A tryptophan sits on a strand of YwzG, a putative bacterial DNA-binding protein, in a site that also offers an isoleucine, a proline, several tyrosines and a scattering of charged side chains. Our starting point is an 89-residue minibinder that meets this surface mainly through its third, fourth and fifth helices.

Target sequence: MSPQPTTDKNELDEQFDNLRLELRRGVVVLAVLSQMDTARYGYNLIQRLAERGLDVEEGTLYPLLRRLEKQGLLESEWEIGEARPRKYYRISPLGRKVLEALTAEWLHTIEVMHLILYGEKNV

Starting binder: MSEELKQKIAEVVKEIYGPSGETLGDVDKSEDVKKDPALADMTAEYLLEALEFAYNTGDIDDALNFFIRKLPRLAGYFKRIRKLAEEAQ

In silico complex, binder last:
Amino acid sequence: MSPQPTTDKNELDEQFDNLRLELRRGVVVLAVLSQMDTARYGYNLIQRLAERGLDVEEGTLYPLLRRLEKQGLLESEWEIGEARPRKYYRISPLGRKVLEALTAEWLHTIEVMHLILYGEKNV
Amino acid sequence: MSEELKQKIAEVVKEIYGPSGETLGDVDKSEDVKKDPALADMTAEYLLEALEFAYNTGDIDDALNFFIRKLPRLAGYFKRIRKLAEEAQ
Repeated sequence: MSPQPTTDKNELDEQFDNLRLELRRGVVVLAVLSQMDTARYGYNLIQRLAERGLDVEEGTLYPLLRRLEKQGLLESEWEIGEARPRKYYRISPLGRKVLEALTAEWLHTIEVMHLILYGEKNV
Repeated sequence: MSEELKQKIAEVVKEIYGPSGETLGDVDKSEDVKKDPALADMTAEYLLEALEFAYNTGDIDDALNFFIRKLPRLAGYFKRIRKLAEEAQ
């Protein structure tokens, strides 16, 4: 038997990390909308989410912000800060309605997943 | 900003991105752009919005200087935009 110190542990760790990201991807929109009561830069938002345990890469976040603005869920404004144009985002009235609906859907999803994971099989 | 000037600037912006570029990060692979995700993610529409905002607030020279500094390979395009803005006054 070849005594390869396996990369199996590293591959399993990577597989878990990838699956963890997939699991968390479903809530990023909810998390972003929930933090936009005030106008924010994308960098400030990344820090706020990381403090609460949700790591979002900048390469993922900025395209999402553009999409949410195009959908009318975020509003934005420009400013000139330190000689550069900068864009801030905040939740729109439509976005607030969507946030409420997504929050209710998330809470329902928690109940459903609890039943699926731990519910009675003799039913 | 007049619609005529906006159209002229939009034509230059379109040239910056070319037929296949969606963001500045697609057309400028420099480390300065990679290190600035807000800049790297700018689409042609967002760049035009930023330039229009800067023009309307009287800040277009400062904004163009920023883009020339961060995007030296594209400086010629931003210098053309500056000339267009000056000619419209």

All structures and binding effects described here are computed, and none is measured. Each round applies one or two swaps to the working design, meaning the best binder so far, and is judged against it.

## Round 1: Positions 41 and 49

As a result of D41→W + E49→V, much of the predicted affinity is lost. Binder D41, in helix 3, rests on target Y62 and holds target R66 through a salt bridge and a backbone hydrogen bond. Binder E49, in helix 4, lies against target W78 and pairs with K87. The variant has no reliable placement, perhaps because both acids are gone, though we cannot separate their effects.

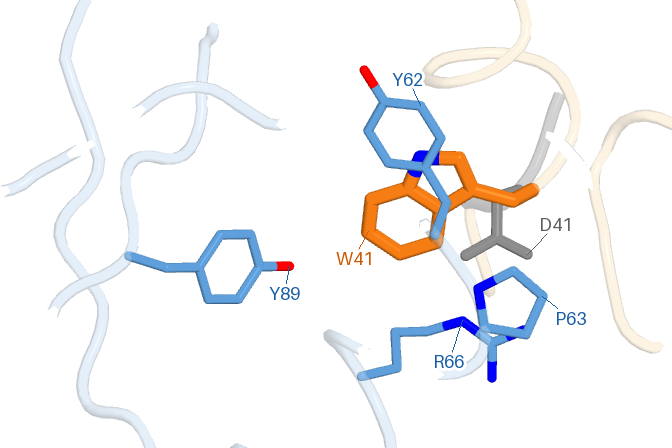
D41→W overlaid on the earlier pose near target Y62 and R66, with the old side chain gray, the new one orange and target residues blue. Only one of the repeated predictions is pictured each time, with dashes for its possible hydrogen bonds; the text follows the consensus of the predictions, so the two can differ.

## Round 2: Position 41

If we introduce D41→N, we see far looser predicted binding. Asparagine keeps aspartate's shape but drops its charge, and the model finds no convincing complex. This suggests that the starting binder depends on the salt bridge to target R66.

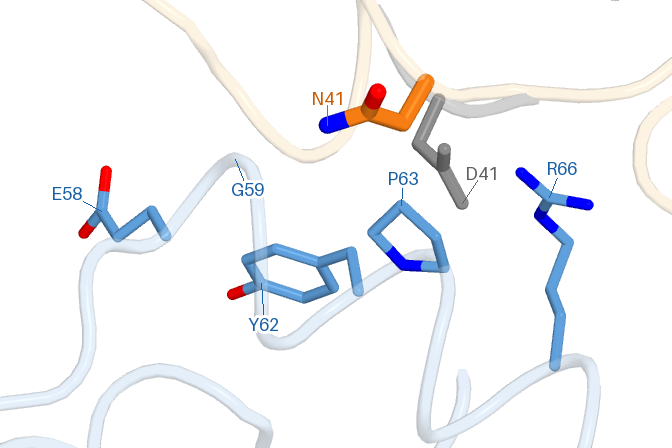
D41→N overlaid on the earlier pose, near target E58, Y62 and R66.

## Round 3: Position 46

From what the model says, Y46→E likely diminishes binding greatly. In helix 4, binder Y46 leans on target R66 and K87 and hydrogen-bonds to target E69, K87 and Y89. Glutamate looks reasonable beside those basic residues, but the variant's placement is too uncertain to read.

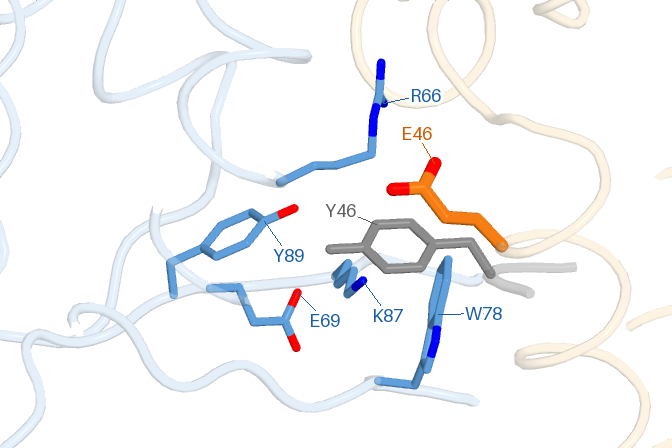
Y46→E among target R66, E69, W78, K87 and Y89.

## Round 4: Positions 46 and 59

The mutant Y46→E + D59→K is classed as affinity-enhancing in the prediction. Binder E46 now forms salt bridges with target R66 and K87 and touches W78, while binder D41 gives up its own bridge to R66. Binder M42 also reaches target W78.

Since Y46→E fares badly alone, D59→K makes the difference here. Both the old and new side chains at this helix 5 position lie against target I80, so that contact does not explain the rescue. Both swaps enter the working design.

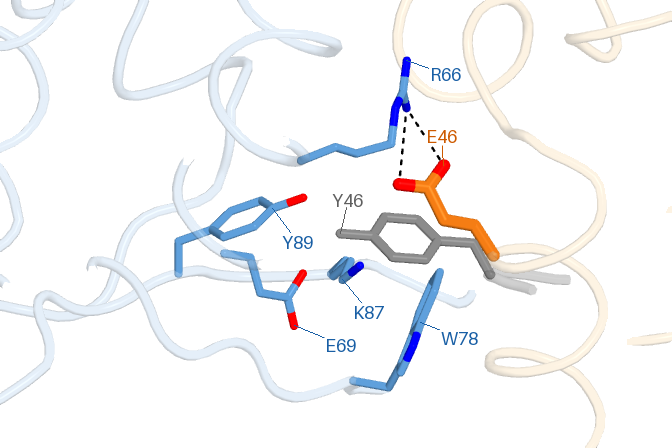
Y46→E with target R66, W78 and K87 nearby.

## Round 5: Positions 36 and 67

The predicted consequence of D36→A + F67→L is severely weakened binding. Binder D36, in a loop, pairs with target R84, and binder F67, in helix 5, covers target P85. No dependable complex emerges without them. The missing charge, the missing ring or both could be responsible.

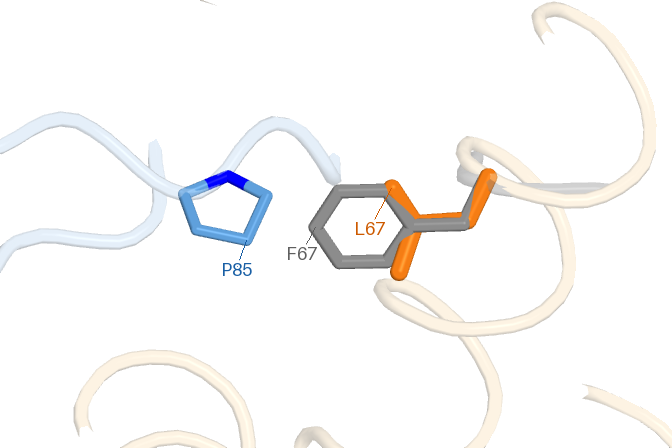
F67→L overlaid on the earlier pose, beside target P85.

## Round 6: Position 66

As a result of F66→Y, predicted affinity is lost. Binder F66, in helix 5, sits against target R84 and P85. Tyrosine keeps those neighbors and adds A83, so the contacts give no clear reason for the decline. Its hydroxyl may be costly to shield from water.

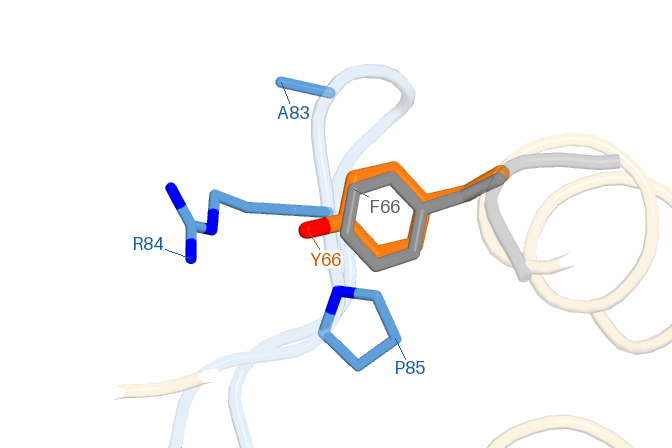
F66→Y beside target A83, R84 and P85.

## Round 7: Position 41

If we introduce D41→N into the present working design, we see tighter predicted binding. Binder N41 retains the contact with target Y62 and the backbone hydrogen bond to R66, and adds a hydrogen bond to target E58. We carry it forward.

Compare round 2. With binder E46 now pairing with target R66, the charge at position 41 is probably dispensable, and a neutral amide should suit the acidic E58 better. A swap's value depends on the rest of the binder.

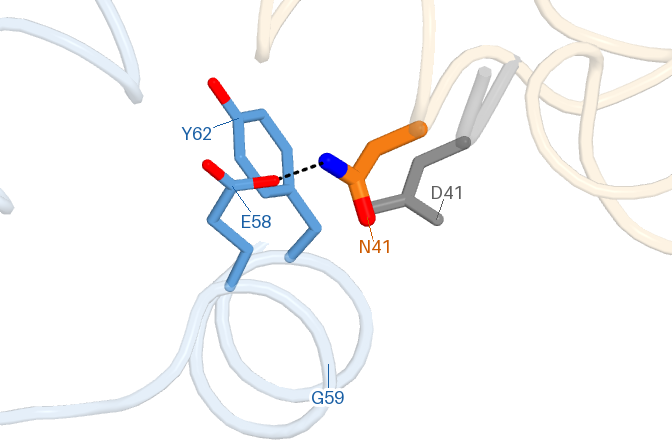
D41→N beside target E58, G59 and Y62.

## Round 8: Positions 41 and 66

According to the model, N41→G + F66→Y likely diminishes binding sharply. Glycine loses target E58 and Y62, only grazes R66, and may also loosen helix 3. Binder Y66 contacts target R84 and P85. Tyrosine is already unfavorable in round 6, and glycine plausibly adds to the cost.

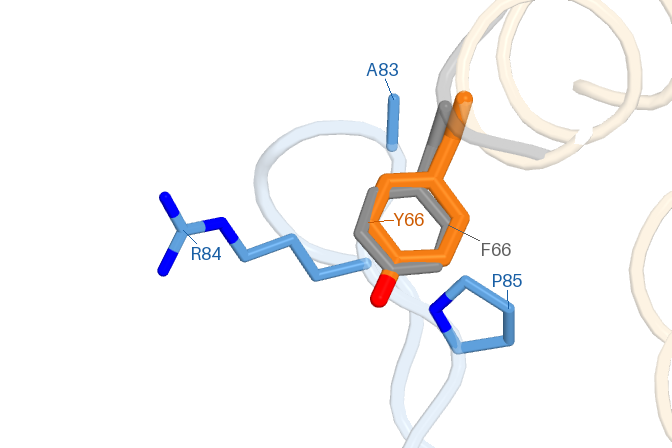
F66→Y against target A83, R84 and P85.

## Round 9: Position 43

The mutant T43→W is predicted to be strongly affinity-reducing. The small loop residue T43 touches target R66, whereas tryptophan meets target Y62 and the binder shifts. New contacts form, including a salt bridge from binder E45 to target R66, but binder D36 loses target R84, and binder P37 and N41 lose their packing and hydrogen bond with target E58. The ring seems too bulky for the original arrangement.

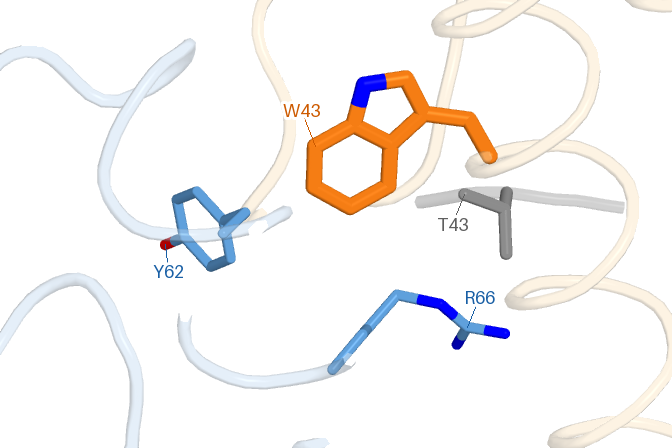
T43→W near target Y62 and R66.

## Round 10: Positions 46 and 54

The computed consequence of E46→Y + A54→W is much weaker binding. Restoring tyrosine removes the salt bridges to target R66 and K87, while tryptophan adds bulk in helix 4, where alanine only brushes target I80. The variant cannot be placed reliably, leaving each swap's share unknown.

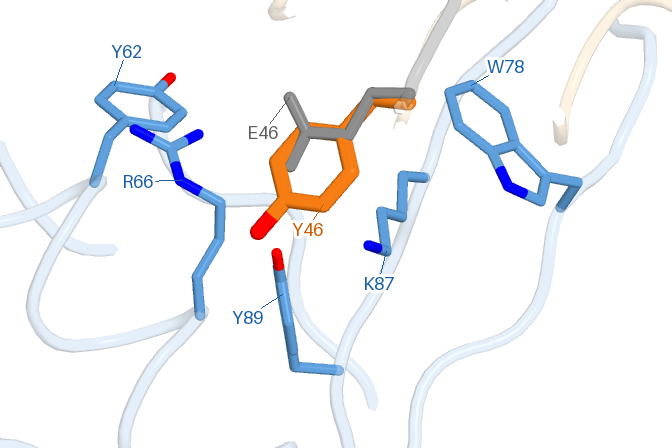
E46→Y overlaid on the earlier pose, near target R66, W78 and K87.

## Round 11: Positions 63 and 68

As a result of A63→L + I68→D, predicted affinity is neither clearly gained nor lost. In helix 5, leucine keeps alanine's contact with target P85 and extends to I80, while position 68 makes no lasting target contact either way. Binder D62 and R69 pick up target E82 and A83, respectively, but other contacts go, including binder N41's hydrogen bond to target E58. The changes appear to cancel, and the working design stays.

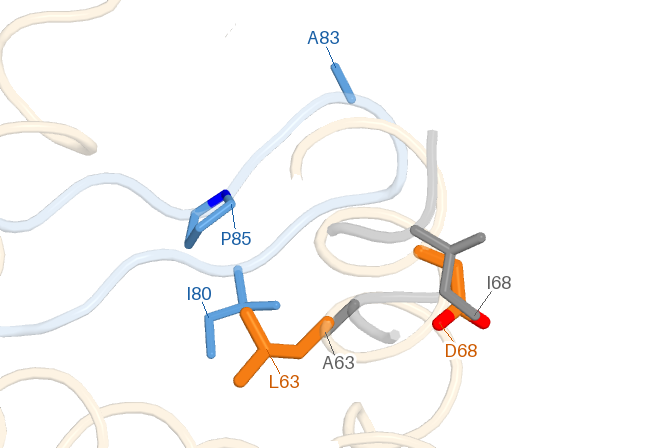
A63→L + I68→D with target I80, A83 and P85.

## Round 12: Positions 36 and 66

If we introduce D36→Y + F66→Q, we can expect far looser binding. Binder Y36 gives up the salt bridge to target R84 and finds no stable partner. Q66 still touches R84 and adds target A83, but lacks an aromatic face. Binder K70 now lies close to target R84, suggesting repulsion, and binder E49 loses its bridge to target K87.

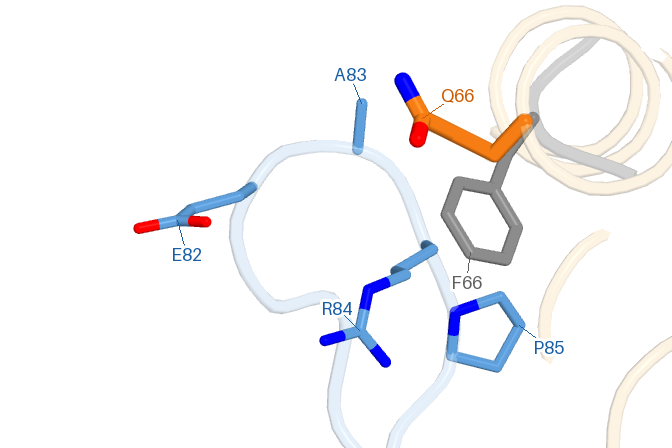
F66→Q beside target E82, A83, R84 and P85.

## Round 13: Position 66

From what the model says, F66→W likely has little effect on binding. Tryptophan keeps target R84 as a neighbor and adds A83. There is apparently room for a larger ring, so size alone is unlikely to explain tyrosine's result. We keep F66.

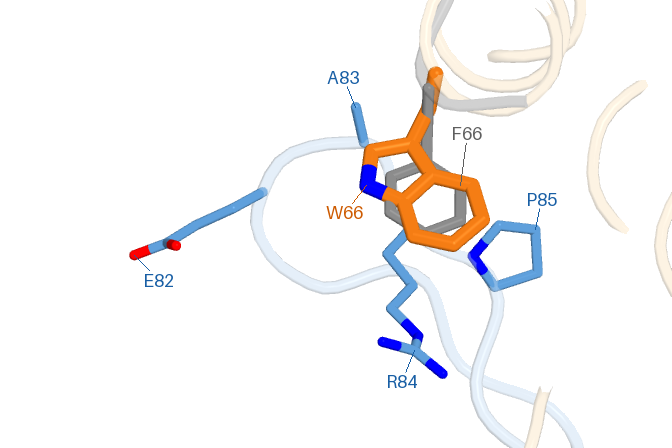
F66→W alongside target A83, R84 and P85.

## Round 14: Position 46

The mutant E46→M is computed to be affinity-reducing. Methionine still touches target R66 and W78 but cannot form salt bridges with R66 or K87, and binder N41's hydrogen bond to target E58 also disappears. This single swap suggests that glutamate's charge matters in the working design, beyond the space it fills.

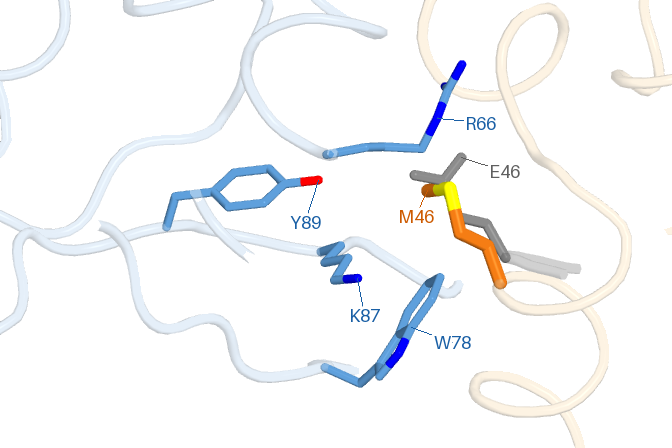
E46→M among target R66, W78, K87 and Y89.

## Round 15: Positions 41 and 53

The modelled consequence of N41→T + F53→Y is greatly weakened binding. Threonine preserves the contacts with target Y62 and R66 but loses the hydrogen bond to E58. In helix 4, binder F53 spans target W78, E79 and I80; tyrosine leaves E79 and hydrogen-bonds to the W78 backbone. Binder A50 and A63 also come off target P85. Either swap could be at fault, and the new hydrogen bond evidently does not compensate.

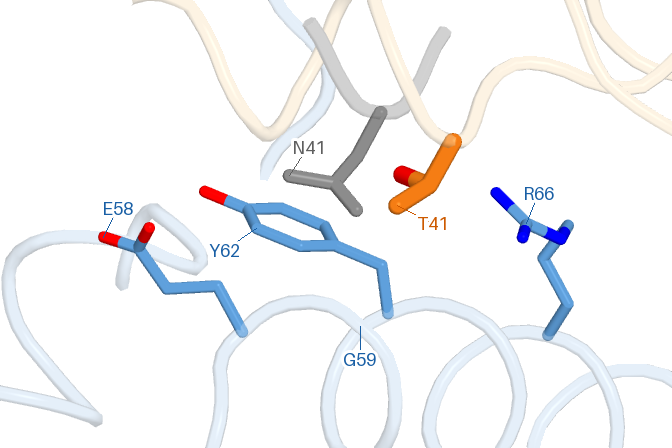
N41→T near target E58, Y62 and R66.

## Round 16: Positions 54 and 67

As a result of A54→N + F67→I, predicted affinity falls steeply. Binder position 54 trades a faint contact with target I80 for one with E82, and I67 still meets target P85. The cost may lie farther away, since binder D36 loses its bridge to target R84, and binder E46 and E49 lose interactions with target W78. Neither swap is tested alone.

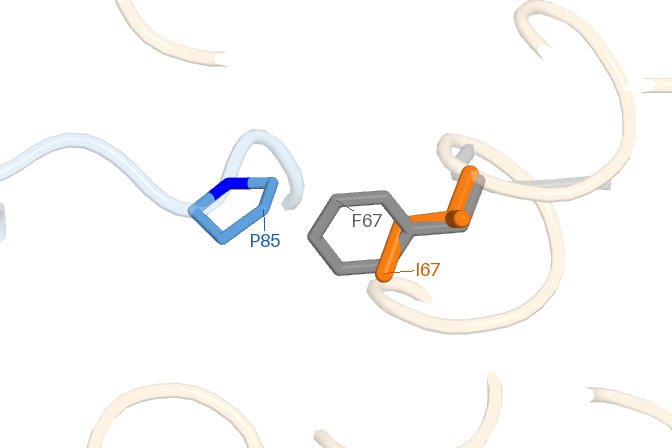
F67→I beside target P85.

## Round 17: Positions 38 and 62

If we introduce A38→E + D62→I, we see tighter binding in the model. In helix 3, binder A38 only skims the target. Glutamate reaches target Y41 and Y62, hydrogen-bonding to Y62 and to the backbone of target Y43. In helix 5, binder I62 keeps aspartate's contact with target A83 and adds I80, placing a hydrophobic side chain among nonpolar neighbors. Either change could supply the gain, and both join the working design.

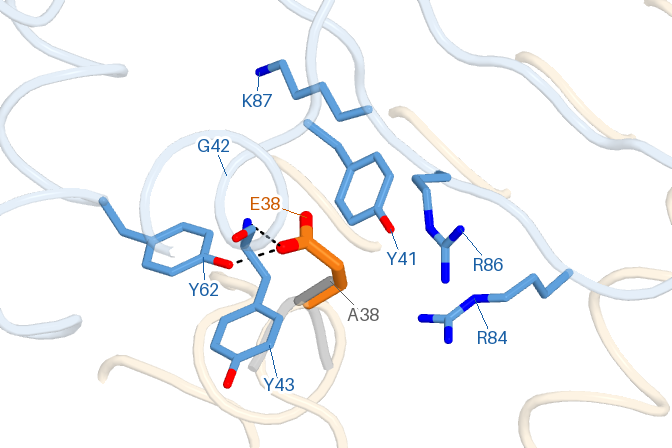
A38→E among target Y41, Y43 and Y62.

## Round 18: Positions 38 and 50

By the model's account, E38→D + A50→L likely leaves binding about the same. Binder D38 leaves target Y41, but hydrogen-bonds to target Y62 and the backbones of G42 and Y43, and pairs with R86. In helix 4, L50 adds target I80 to alanine's contacts with W78 and P85. Meanwhile, binder E46 and E49 lose their hold on target W78, which may offset these gains. Neither swap is kept.

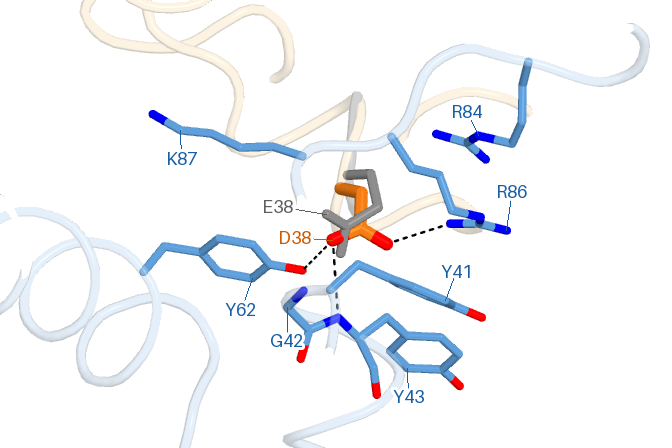
E38→D near target G42, Y43, Y62 and R86.

## The resulting design

The best design overall comes from round 17 and carries A38→E + D41→N + Y46→E + D59→K + D62→I. Its predicted binding is far better than that of the starting binder.

Final binder: MSEELKQKIAEVVKEIYGPSGETLGDVDKSEDVKKDPELANMTAEELLEALEFAYNTGKIDIALNFFIRKLPRLAGYFKRIRKLAEEAQ

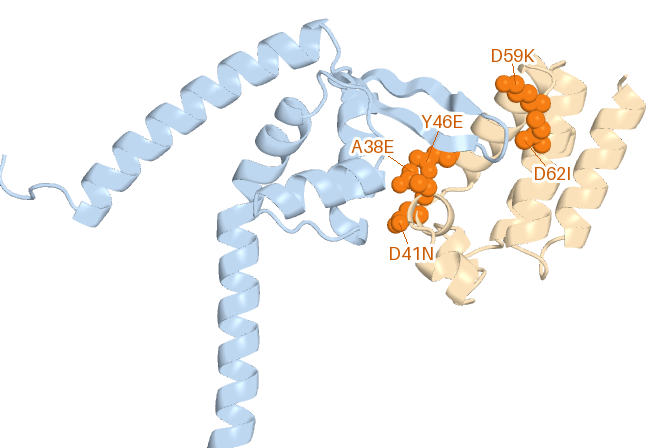
The whole final complex, with the target pale blue, the binder pale orange and side chains that differ from the start as orange spheres.

The predictions favor acidic side chains facing the target's basic residues: binder E46 at R66 and K87, E49 at K87, and D36 at R84. E46 is favorable only in designs that also carry binder K59, which hydrogen-bonds to the backbone of target I80 in the final model. With that pair present, asparagine is preferred at binder position 41, beside target E58. An acid at binder position 38 appears to suit target Y62 and the Y43 backbone.

Across target W78, I80 and the stretch from A83 to P85, the favored binder presents a nonpolar surface of M42, A50, F53, I62, F66 and F67, with tryptophan tolerated at 66. Single swaps argue against tryptophan at binder position 43, methionine at 46, tyrosine at 66, and neutralizing position 41 before another acid pairs with target R66. Replacing binder D36, E49, F53 or F67 also looks unfavorable, although that prediction rests only on paired swaps.